Researcher: The target is the Veg protein from a Synergistaceae bacterium: MVHTIDTIRDLVRQQQGSRIFYRAANGRRKKEERTGVIKEIYPSLFTVYIESQKSTVSFSYADVLTREVDVQIESTGESLL

The starting nanobody, numbered sequentially like the target, is: QVQLVESGGGLVQAGGSLRLSCAASGFTISRRYMGWYRQAPGKEREFVAAIDTSGGSTYYADSVKGRFTISRDNAKNTVYLQMNSLKPEDTAVYYCAVVLFISRGGPSRVPYWGQGTQVTVSS

A model of the two together, with the target as the first chain:
């Protein structure tokens, strides 16, 4: 399956409100792993509320496509890529 | 109906080998991390191995590193555990699971469990 920005956006939109795990670079050699809830869907990015930090972060769909962030749906274990 | 069915367990002498298989039905494993856990009598279920969606990264409990190899065949919707140099302490029921990478060391976040297959290693 070939993924594009559009197909990633559609997958993320289908998961709005879902609790996820993500693994993302934080500017260090080790990637950051956290849980959060997909909140808002925008044309180029989506937001995730992180309960442990009581804060919101954003990821672009390009970040998912290039694997700068890995996303996994908690309830099913499905990865976005 | 989502289902994971393990096979390949049995009785084997210490130093021997077994290959476990886990066939998935009702979903495809291609976009999921898969793993193996085990549970000995009177003990909690413990992590054994996990593998990412493509097989590019694998993860093992310290007690099995160098002896066990996890692999996958996405076309056959199947995950494998090759167990070499078996020891009596490997005796357990082995469970296939869908795993979350953040929970790979503990069972509390496993979305789906298999039925289990018994592995018994005699001295």
């Amino acid at each position: 399956m070939v993924h594009t920005i559009d197909t990633i956006r559609d997958l993320v939109r289908q998961q709005q409100g879902s609790r996820i795990f993500y693994r993302a670079a934080n500017g260090r050699r080790k990637k950051e792993e956290r849980t959060g809830v997909i909140k808002e869907i925008y044309p180029s990015l989506f937001t995730v509320y992180i309960e442990s930090q009581k804060s919101t972060v954003s990821f672009s769909y390009a970040d998912v496509l290039t694997r700068e962030v890995d996303v996994q749906i908690e309830s099913t274990g499905e990865s976005l890529l | 109906q989502v289902q994971l069915v393990e096979s390949g367990g049995g009785l084997v002498q210490a130093g021997g080998s077994l290959r476990l298989s886990c066939a998935a039905s009702g979903f495809t494993i291609s976009r999921r991390y898969m793993g193996w856990y085990r549970q000995a009598p009177g003990k909690e279920r413990e992590f054994v191995a996990a593998i990412d969606t493509s097989g590019g990264s694998t993860y093992y409990a310290d007690s099995v590193k160098g002896r066990f190899t996890i692999s996958r065949d996405n076309a056959k919707n199947t995950v494998y555990l090759q167990m070499n140099s078996l020891k009596p302490e490997d005796t357990a029921v082995y469970y296939c699971a869908v795993v979350l990478f953040i929970s790979r060391g503990g069972p509390s976040r496993v979305p789906y469990w298999g039925q289990g297959t018994q592995v018994t290693v005699s001295s």

Modeller: None of these binders has been made or tested, so every structure and binding effect is a prediction.

Researcher: The binder's Arg109, in CDR3, rests against target Phe21 and forms a salt bridge with target Glu74. I'm curious whether Arg109→Ser leaves the target bound more firmly.

Modeller: No, just as firmly, by prediction. Serine makes no lasting contact, which suggests the salt bridge contributes little. The starting design remains the parent, the best so far and the base for the next edit.

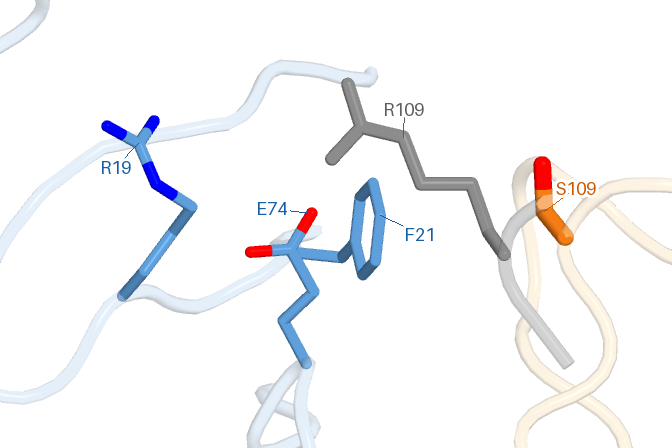
Arg109→Ser, with the old side chain gray, the new one orange, and target Arg19, Phe21 and Glu74 blue. Throughout, dashed lines are the polar contacts of just the one model drawn; the description keeps to bonds found in a majority of the models.

Researcher: Does Arg109→Val, replacing the same salt-bridging arginine, represent an improvement?

Modeller: No, predicted binding is neither better nor worse, so the parent stays. Valine only grazes the target's Glu74 to Gly77 loop. Binder Ser103 gains a backbone hydrogen bond to target Glu33 while binder Pro111 loses its packing on target Thr76, so small changes may cancel.

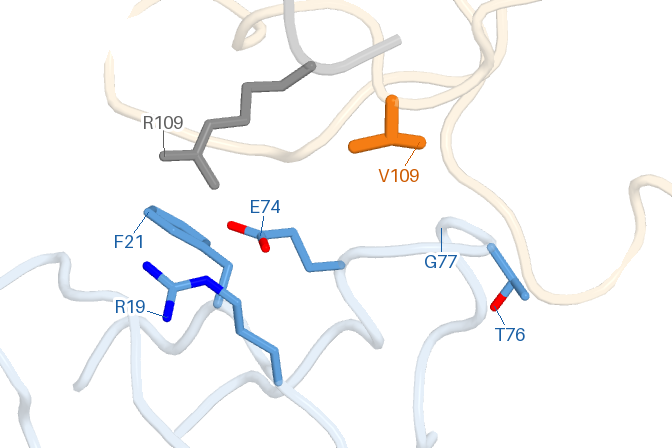
Arg109→Val beside target Phe21, Glu74, Thr76 and Gly77.

Researcher: In the binder, Thr53 of CDR2 brushes target Ser79 and Leu81, Arg104 sits near the like charge of target Arg23, and Ser54 and Gly106 have no steady partners. Does Thr53→Ser + Ser54→Thr + Arg104→Gly + Gly106→Glu enhance affinity?

Modeller: No, predicted affinity is diminished, and the edits are dropped. No reliable bound arrangement emerges, so contacts cannot explain the loss or single out an edit.

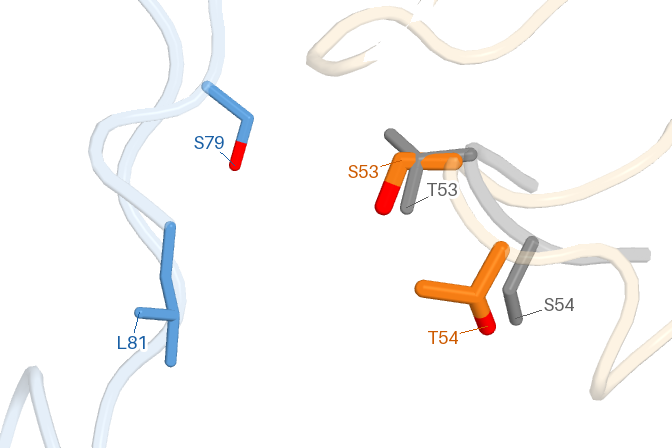
Thr53→Ser + Ser54→Thr with target Ser79 and Leu81.

Researcher: Binder Tyr33, in CDR1, hydrogen-bonds to target Arg23. Suppose someone swaps in Tyr33→Phe. Is that an upgrade?

Modeller: No, more of a wash in the predictions, and tyrosine stays. Without the hydroxyl, the ring loses that bond and just skims target Gln72, so the bond seems dispensable.

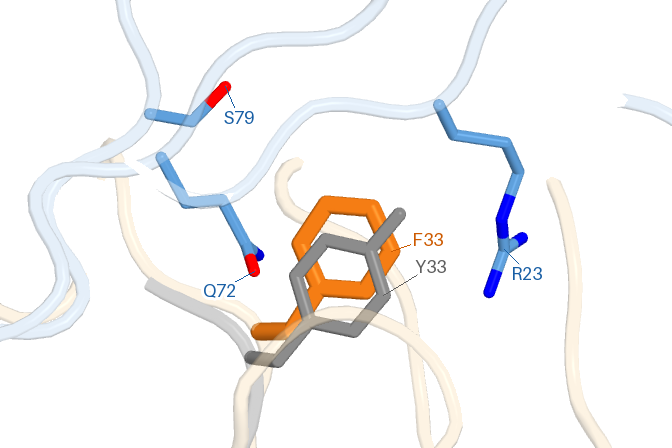
Tyr33→Phe near target Arg23, Gln72 and Ser79.

Researcher: Binder Arg32 hydrogen-bonds to the backbone of target Thr76 and lies against target Glu78, while binder Thr53 grazes target Ser79 and Leu81. Briefly, Arg32→Met + Thr53→Asp and binding?

Modeller: The pair is predicted to impair it and is set aside. The binder's placement is too uncertain to read contacts. Methionine cannot donate arginine's hydrogen bond, which may matter, but the aspartate could also be responsible.

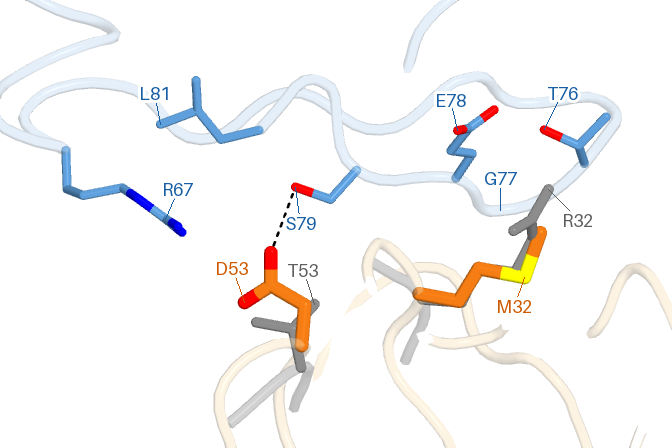
Arg32→Met + Thr53→Asp with target Arg67, Thr76, Glu78 and Ser79.

Researcher: How does Thr53→Val + Leu100→Asn + Ile102→Tyr + Arg109→Lys look? The threonine hardly reaches the target. The other three all touch target Phe21, with the leucine also on its Gln72 and Glu74, the isoleucine on its Glu33 and Arg34, and the arginine paired with its Glu74.

Modeller: Unremarkable, with computed binding unchanged, so the parent stands. Valine stays peripheral, asparagine keeps only target Phe21, tyrosine adds target Thr35, and lysine preserves arginine's contacts. Binder Arg31 loses a hydrogen bond to the backbone of target Ser79. Gains and losses may balance.

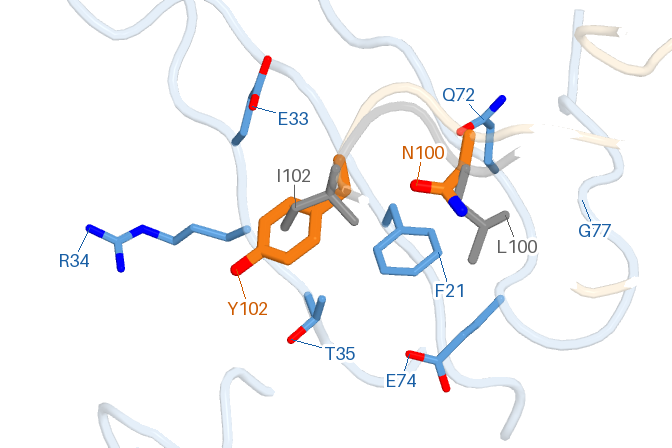
Ile102→Tyr + Leu100→Asn among target Phe21, Glu33, Arg34, Thr35 and Gln72.

Researcher: Binder Pro111, late in CDR3, sits against target Ser75 and Thr76. Does Pro111→Val hold the target more firmly than the parent does?

Modeller: Yes, more firmly in the prediction, and this becomes the parent. Valine packs against target Thr76 alone, while binder Ile102 trades its contact with target Phe21 for a backbone hydrogen bond to target Arg23. Removing proline's rigid ring may let the loop settle differently.

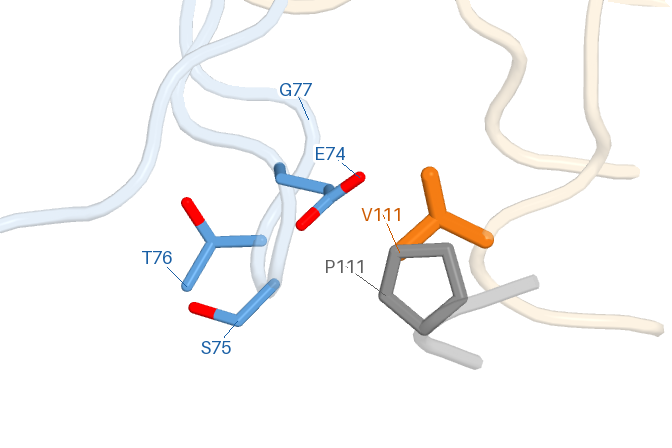
Pro111→Val beside target Glu74, Ser75, Thr76 and Gly77.

Researcher: Next door, binder Tyr112 now only brushes target Ser75 and Thr76. Is Tyr112→Phe an improvement?

Modeller: No, modelled binding is neither better nor worse, and the edit is not kept. Phenylalanine lightly touches target Thr76, so the hydroxyl apparently does little at this edge.

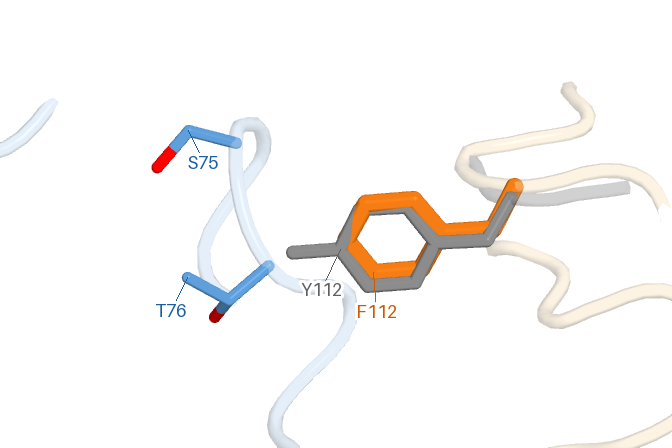
Tyr112→Phe with target Ser75 and Thr76.

Researcher: Does Leu100→Thr + Phe101→Ile + Arg109→Lys + Tyr112→Asn show enhanced affinity? The leucine touches target Phe21, Gln72 and Gly77. The phenylalanine covers target Phe21, Tyr22, Arg23, Asp70 and Gln72, bonding to the last through its backbone. The arginine pairs with target Glu74, and the tyrosine is marginal.

Modeller: No, expected affinity is diminished, so the parent holds. Isoleucine keeps phenylalanine's contacts, but threonine and lysine touch only target Phe21, and asparagine has no steady partner. Thinner packing at position 100 may contribute, though no edit is isolated.

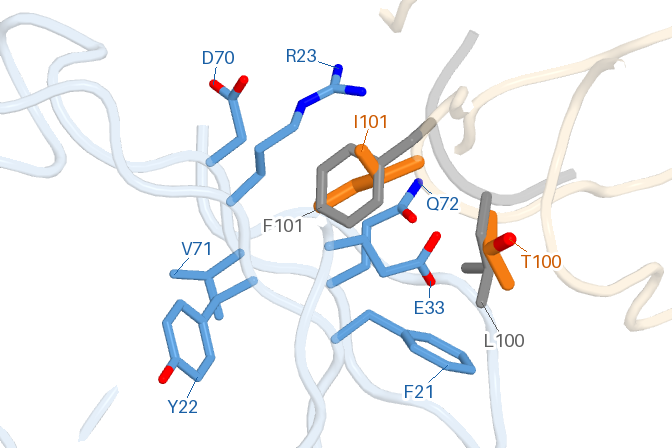
Phe101→Ile + Leu100→Thr near target Phe21, Tyr22, Arg23, Asp70 and Gln72.

Researcher: Binder Arg31, in CDR1, touches target Leu11, packs and salt-bridges with target Glu78, and bonds backbone to backbone with target Ser79. Binder Ile102 has its backbone bond to target Arg23. Would Arg31→Asn + Ile102→Val be an upgrade?

Modeller: Yes, a predicted upgrade, and both edits carry forward. Asparagine packs against and hydrogen-bonds to target Glu78 and keeps the backbone pairing, while valine only grazes target Arg23. A compact polar residue may fit this target loop better, but either edit could deserve the credit.

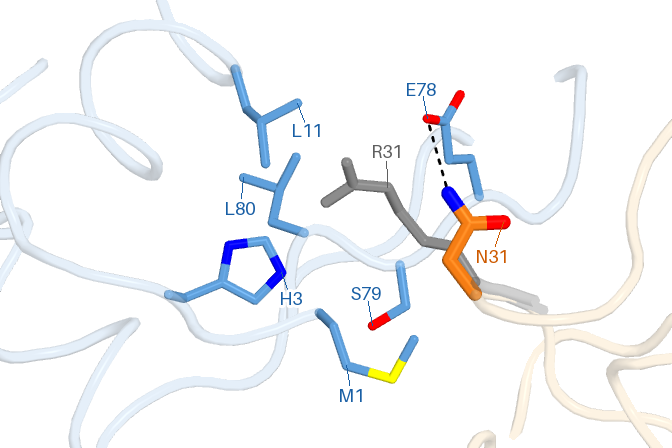
Arg31→Asn with target Leu11, Glu78 and Ser79.

Researcher: Binder Leu100 now lies against target Phe21, Gln72 and Glu74. Briefly, Leu100→Phe and binding?

Modeller: It impairs predicted binding, so leucine stays. The ring meets the same three residues, but binder Val99 loses its backbone hydrogen bond to target Gln72. In this parent, the extra bulk may displace the neighbouring backbone.

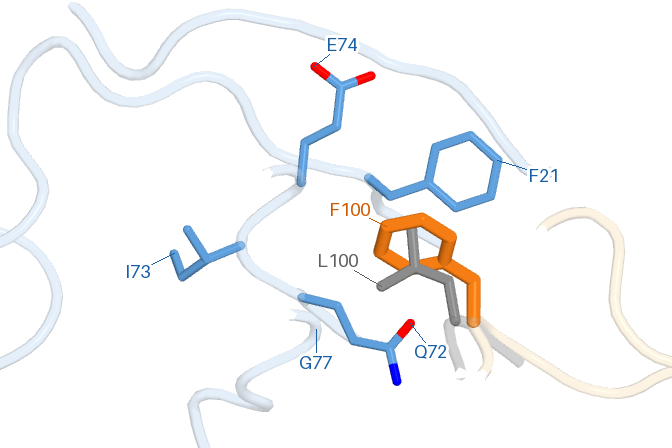
Leu100→Phe beside target Phe21, Gln72 and Glu74.

Researcher: Binder Arg32 still bonds to the backbone of target Thr76 and leans on target Glu78. How does Arg32→Gly look?

Modeller: Very poor: computed binding deteriorates sharply, and arginine is retained. Glycine merely skims target Gly77 and Ser79. Binder Asn31 also stops packing against target Glu78, although binder Tyr33 gains contact with target Gln72. The arginine probably anchors CDR1 to this target loop.

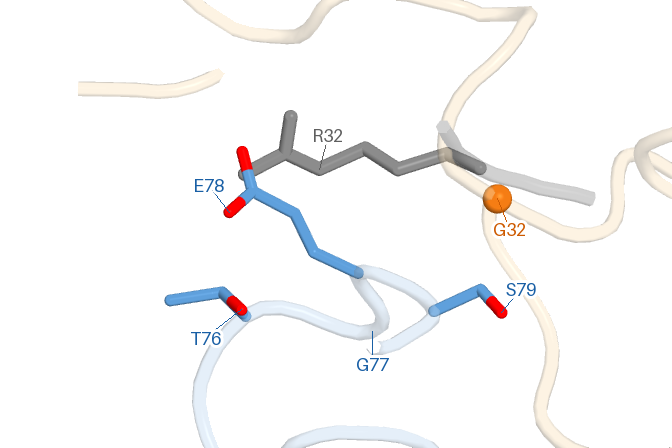
Arg32→Gly with target Thr76, Gly77, Glu78 and Ser79.

Researcher: Binder Phe101 now rests on target Arg23, with its backbone bonded to target Gln72. I'd appreciate your view on whether Phe101→Gly binds more firmly.

Modeller: Yes, more firmly as modelled, making it the parent. The backbone bond survives, and binder Ser108 gains a hydrogen bond to target Glu33. The main chain seems to be what counts here, and glycine may give the loop room to adjust.

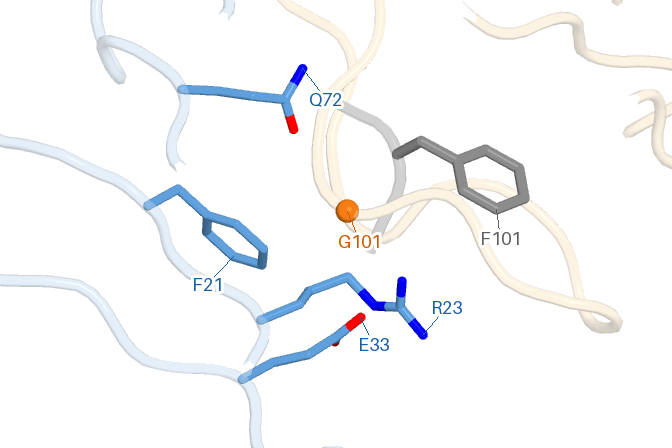
Phe101→Gly near target Phe21, Arg23, Glu33 and Gln72.

Researcher: Binder Val99 also bonds to target Gln72 through its backbone. Does Val99→Leu represent an improvement?

Modeller: No, predicted binding is about the same, and valine stays. The bond persists, plausibly because it needs no particular side chain, though binder Leu100 loses contact with target Gly77.

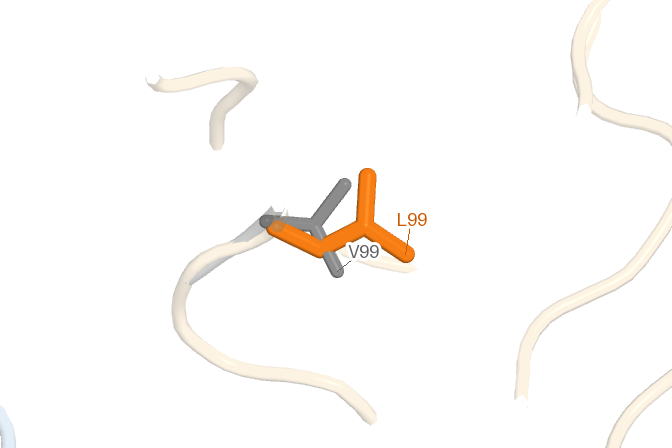
Val99→Leu, with no target residue close enough to draw.

Researcher: Does Tyr33→Ile + Leu100→Phe + Gly106→Tyr + Arg109→Lys enhance affinity? The old tyrosine brushes target Gln72 and Ser79, and the leucine contacts target Phe21, Gln72, Glu74 and Gly77. The glycine has no steady partner, and the arginine touches target Phe21 and pairs with target Glu74.

Modeller: Yes, predicted affinity is enhanced, and all four join the parent. Binder Phe100 spreads across target Ile20, Phe21, Thr35, Gln72, Ile73 and Glu74. Lysine keeps the salt bridge, isoleucine grazes target Gln72 and Gly77, and the new tyrosine stays free. Binder Ser103 replaces Ser108 on target Phe21 and Glu33, and binder Asn31 adds a hydrogen bond to target Ser79. Since Leu100→Phe alone hurts an earlier parent, the ring's fit probably depends on its surroundings, perhaps the glycine now beside it.

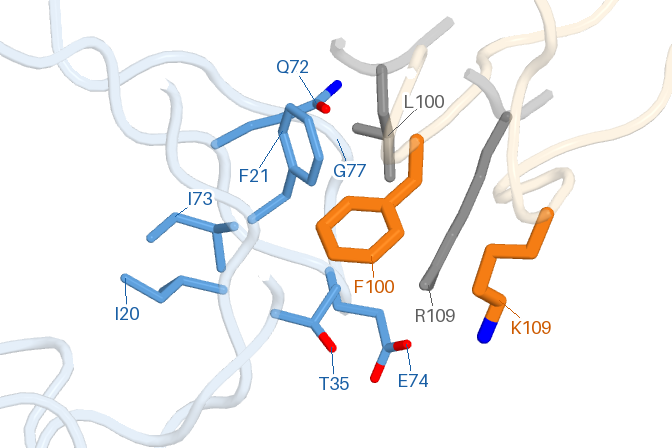
Leu100→Phe + Arg109→Lys among target Ile20, Phe21, Thr35, Gln72, Ile73 and Glu74.

Researcher: Suppose someone swaps in Asn31→Arg + Ile33→Tyr + Tyr106→Glu + Lys109→Arg. The asparagine bonds to target Ser79, the lysine pairs with target Glu74, and the other two touch little or nothing. Is that an upgrade?

Modeller: No, a large predicted downgrade, so the parent stands. Binder Arg31 salt-bridges to target Glu78 and reaches its Leu80 and Leu81, binder Tyr33 bonds to target Arg23, binder Arg109 keeps the charge pair, and the glutamate stays free. However, binder Arg32 loses target Gly77 and binder Phe100 loses target Thr35. That may matter, but the contacts do not explain so large a drop.

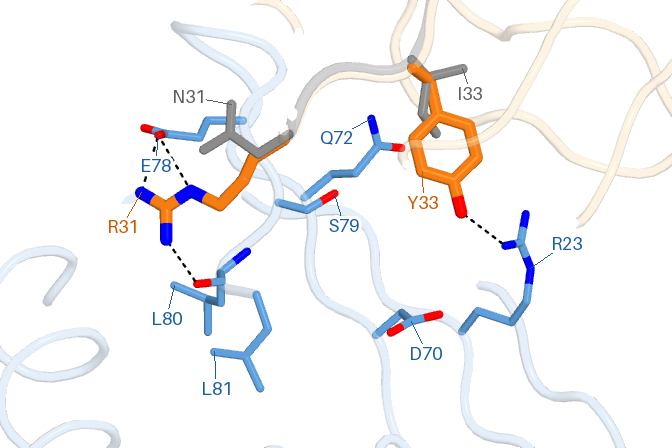
Asn31→Arg + Ile33→Tyr with target Arg23, Gln72, Glu78, Ser79 and Leu81.

Researcher: Binder Gly101 holds target Gln72 through its backbone. Briefly, Gly101→Asp and binding?

Modeller: It severely impairs predicted binding, and glycine stays. There is no dependable bound structure to inspect, but a charged group may be costly to bury against the target's strands.

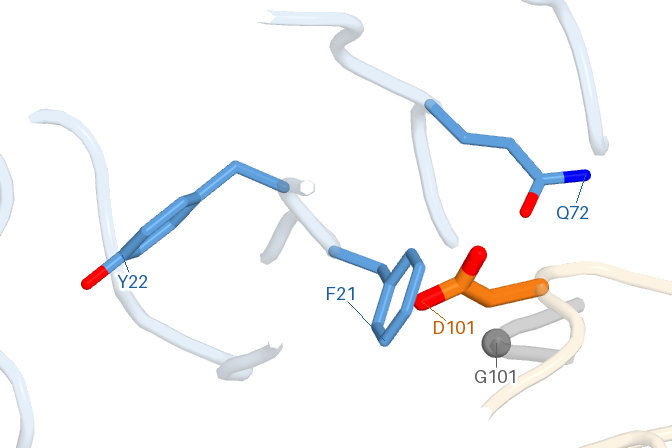
Gly101→Asp laid onto the parent's pose, with target Phe21, Tyr22 and Gln72.

Researcher: Which design is best overall?

Modeller: The one carrying Arg31→Asn + Tyr33→Ile + Leu100→Phe + Phe101→Gly + Ile102→Val + Gly106→Tyr + Arg109→Lys + Pro111→Val. It is predicted to bind far better than the start, with a confidently modelled interface: QVQLVESGGGLVQAGGSLRLSCAASGFTISNRIMGWYRQAPGKEREFVAAIDTSGGSTYYADSVKGRFTISRDNAKNTVYLQMNSLKPEDTAVYYCAVVFGVSRGYPSKVVYWGQGTQVTVSS

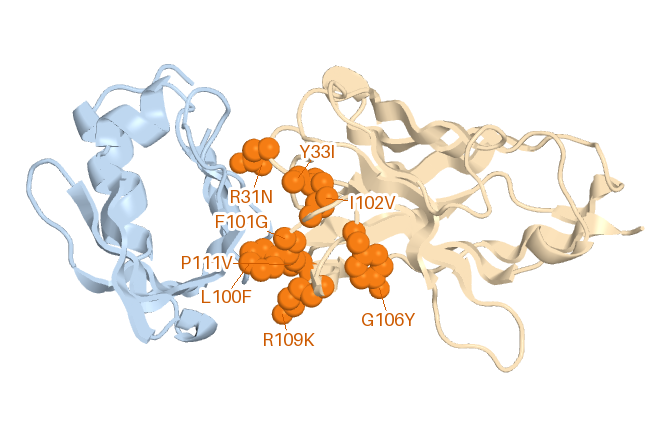
The final complex, target pale blue and binder pale orange, with side chains that differ from the start as orange spheres.

Researcher: So what does this target want from a binder?

Modeller: The predictions favor a CDR3 whose backbone hydrogen-bonds to the target's strands, from binder positions 99 and 101 to target Gln72 and from 102 to target Arg23. They favor glycine at 101 and, in the final setting, phenylalanine at 100 on the patch around target Phe21. Binder Ser103 bonds to target Glu33, and valine is preferred to proline at 111, against target Thr76.

In CDR1, they favor arginine at 32 gripping the target's Thr76 to Glu78 loop. Asparagine at 31 pairs with target Ser79, though its support comes only from combined edits. The salt bridge from binder position 109 and the tyrosine hydroxyls at 33 and 112 appear optional. The predictions argue against removing the Arg32 side chain, placing aspartate at 101, or enlarging 100 without regard to its neighbours.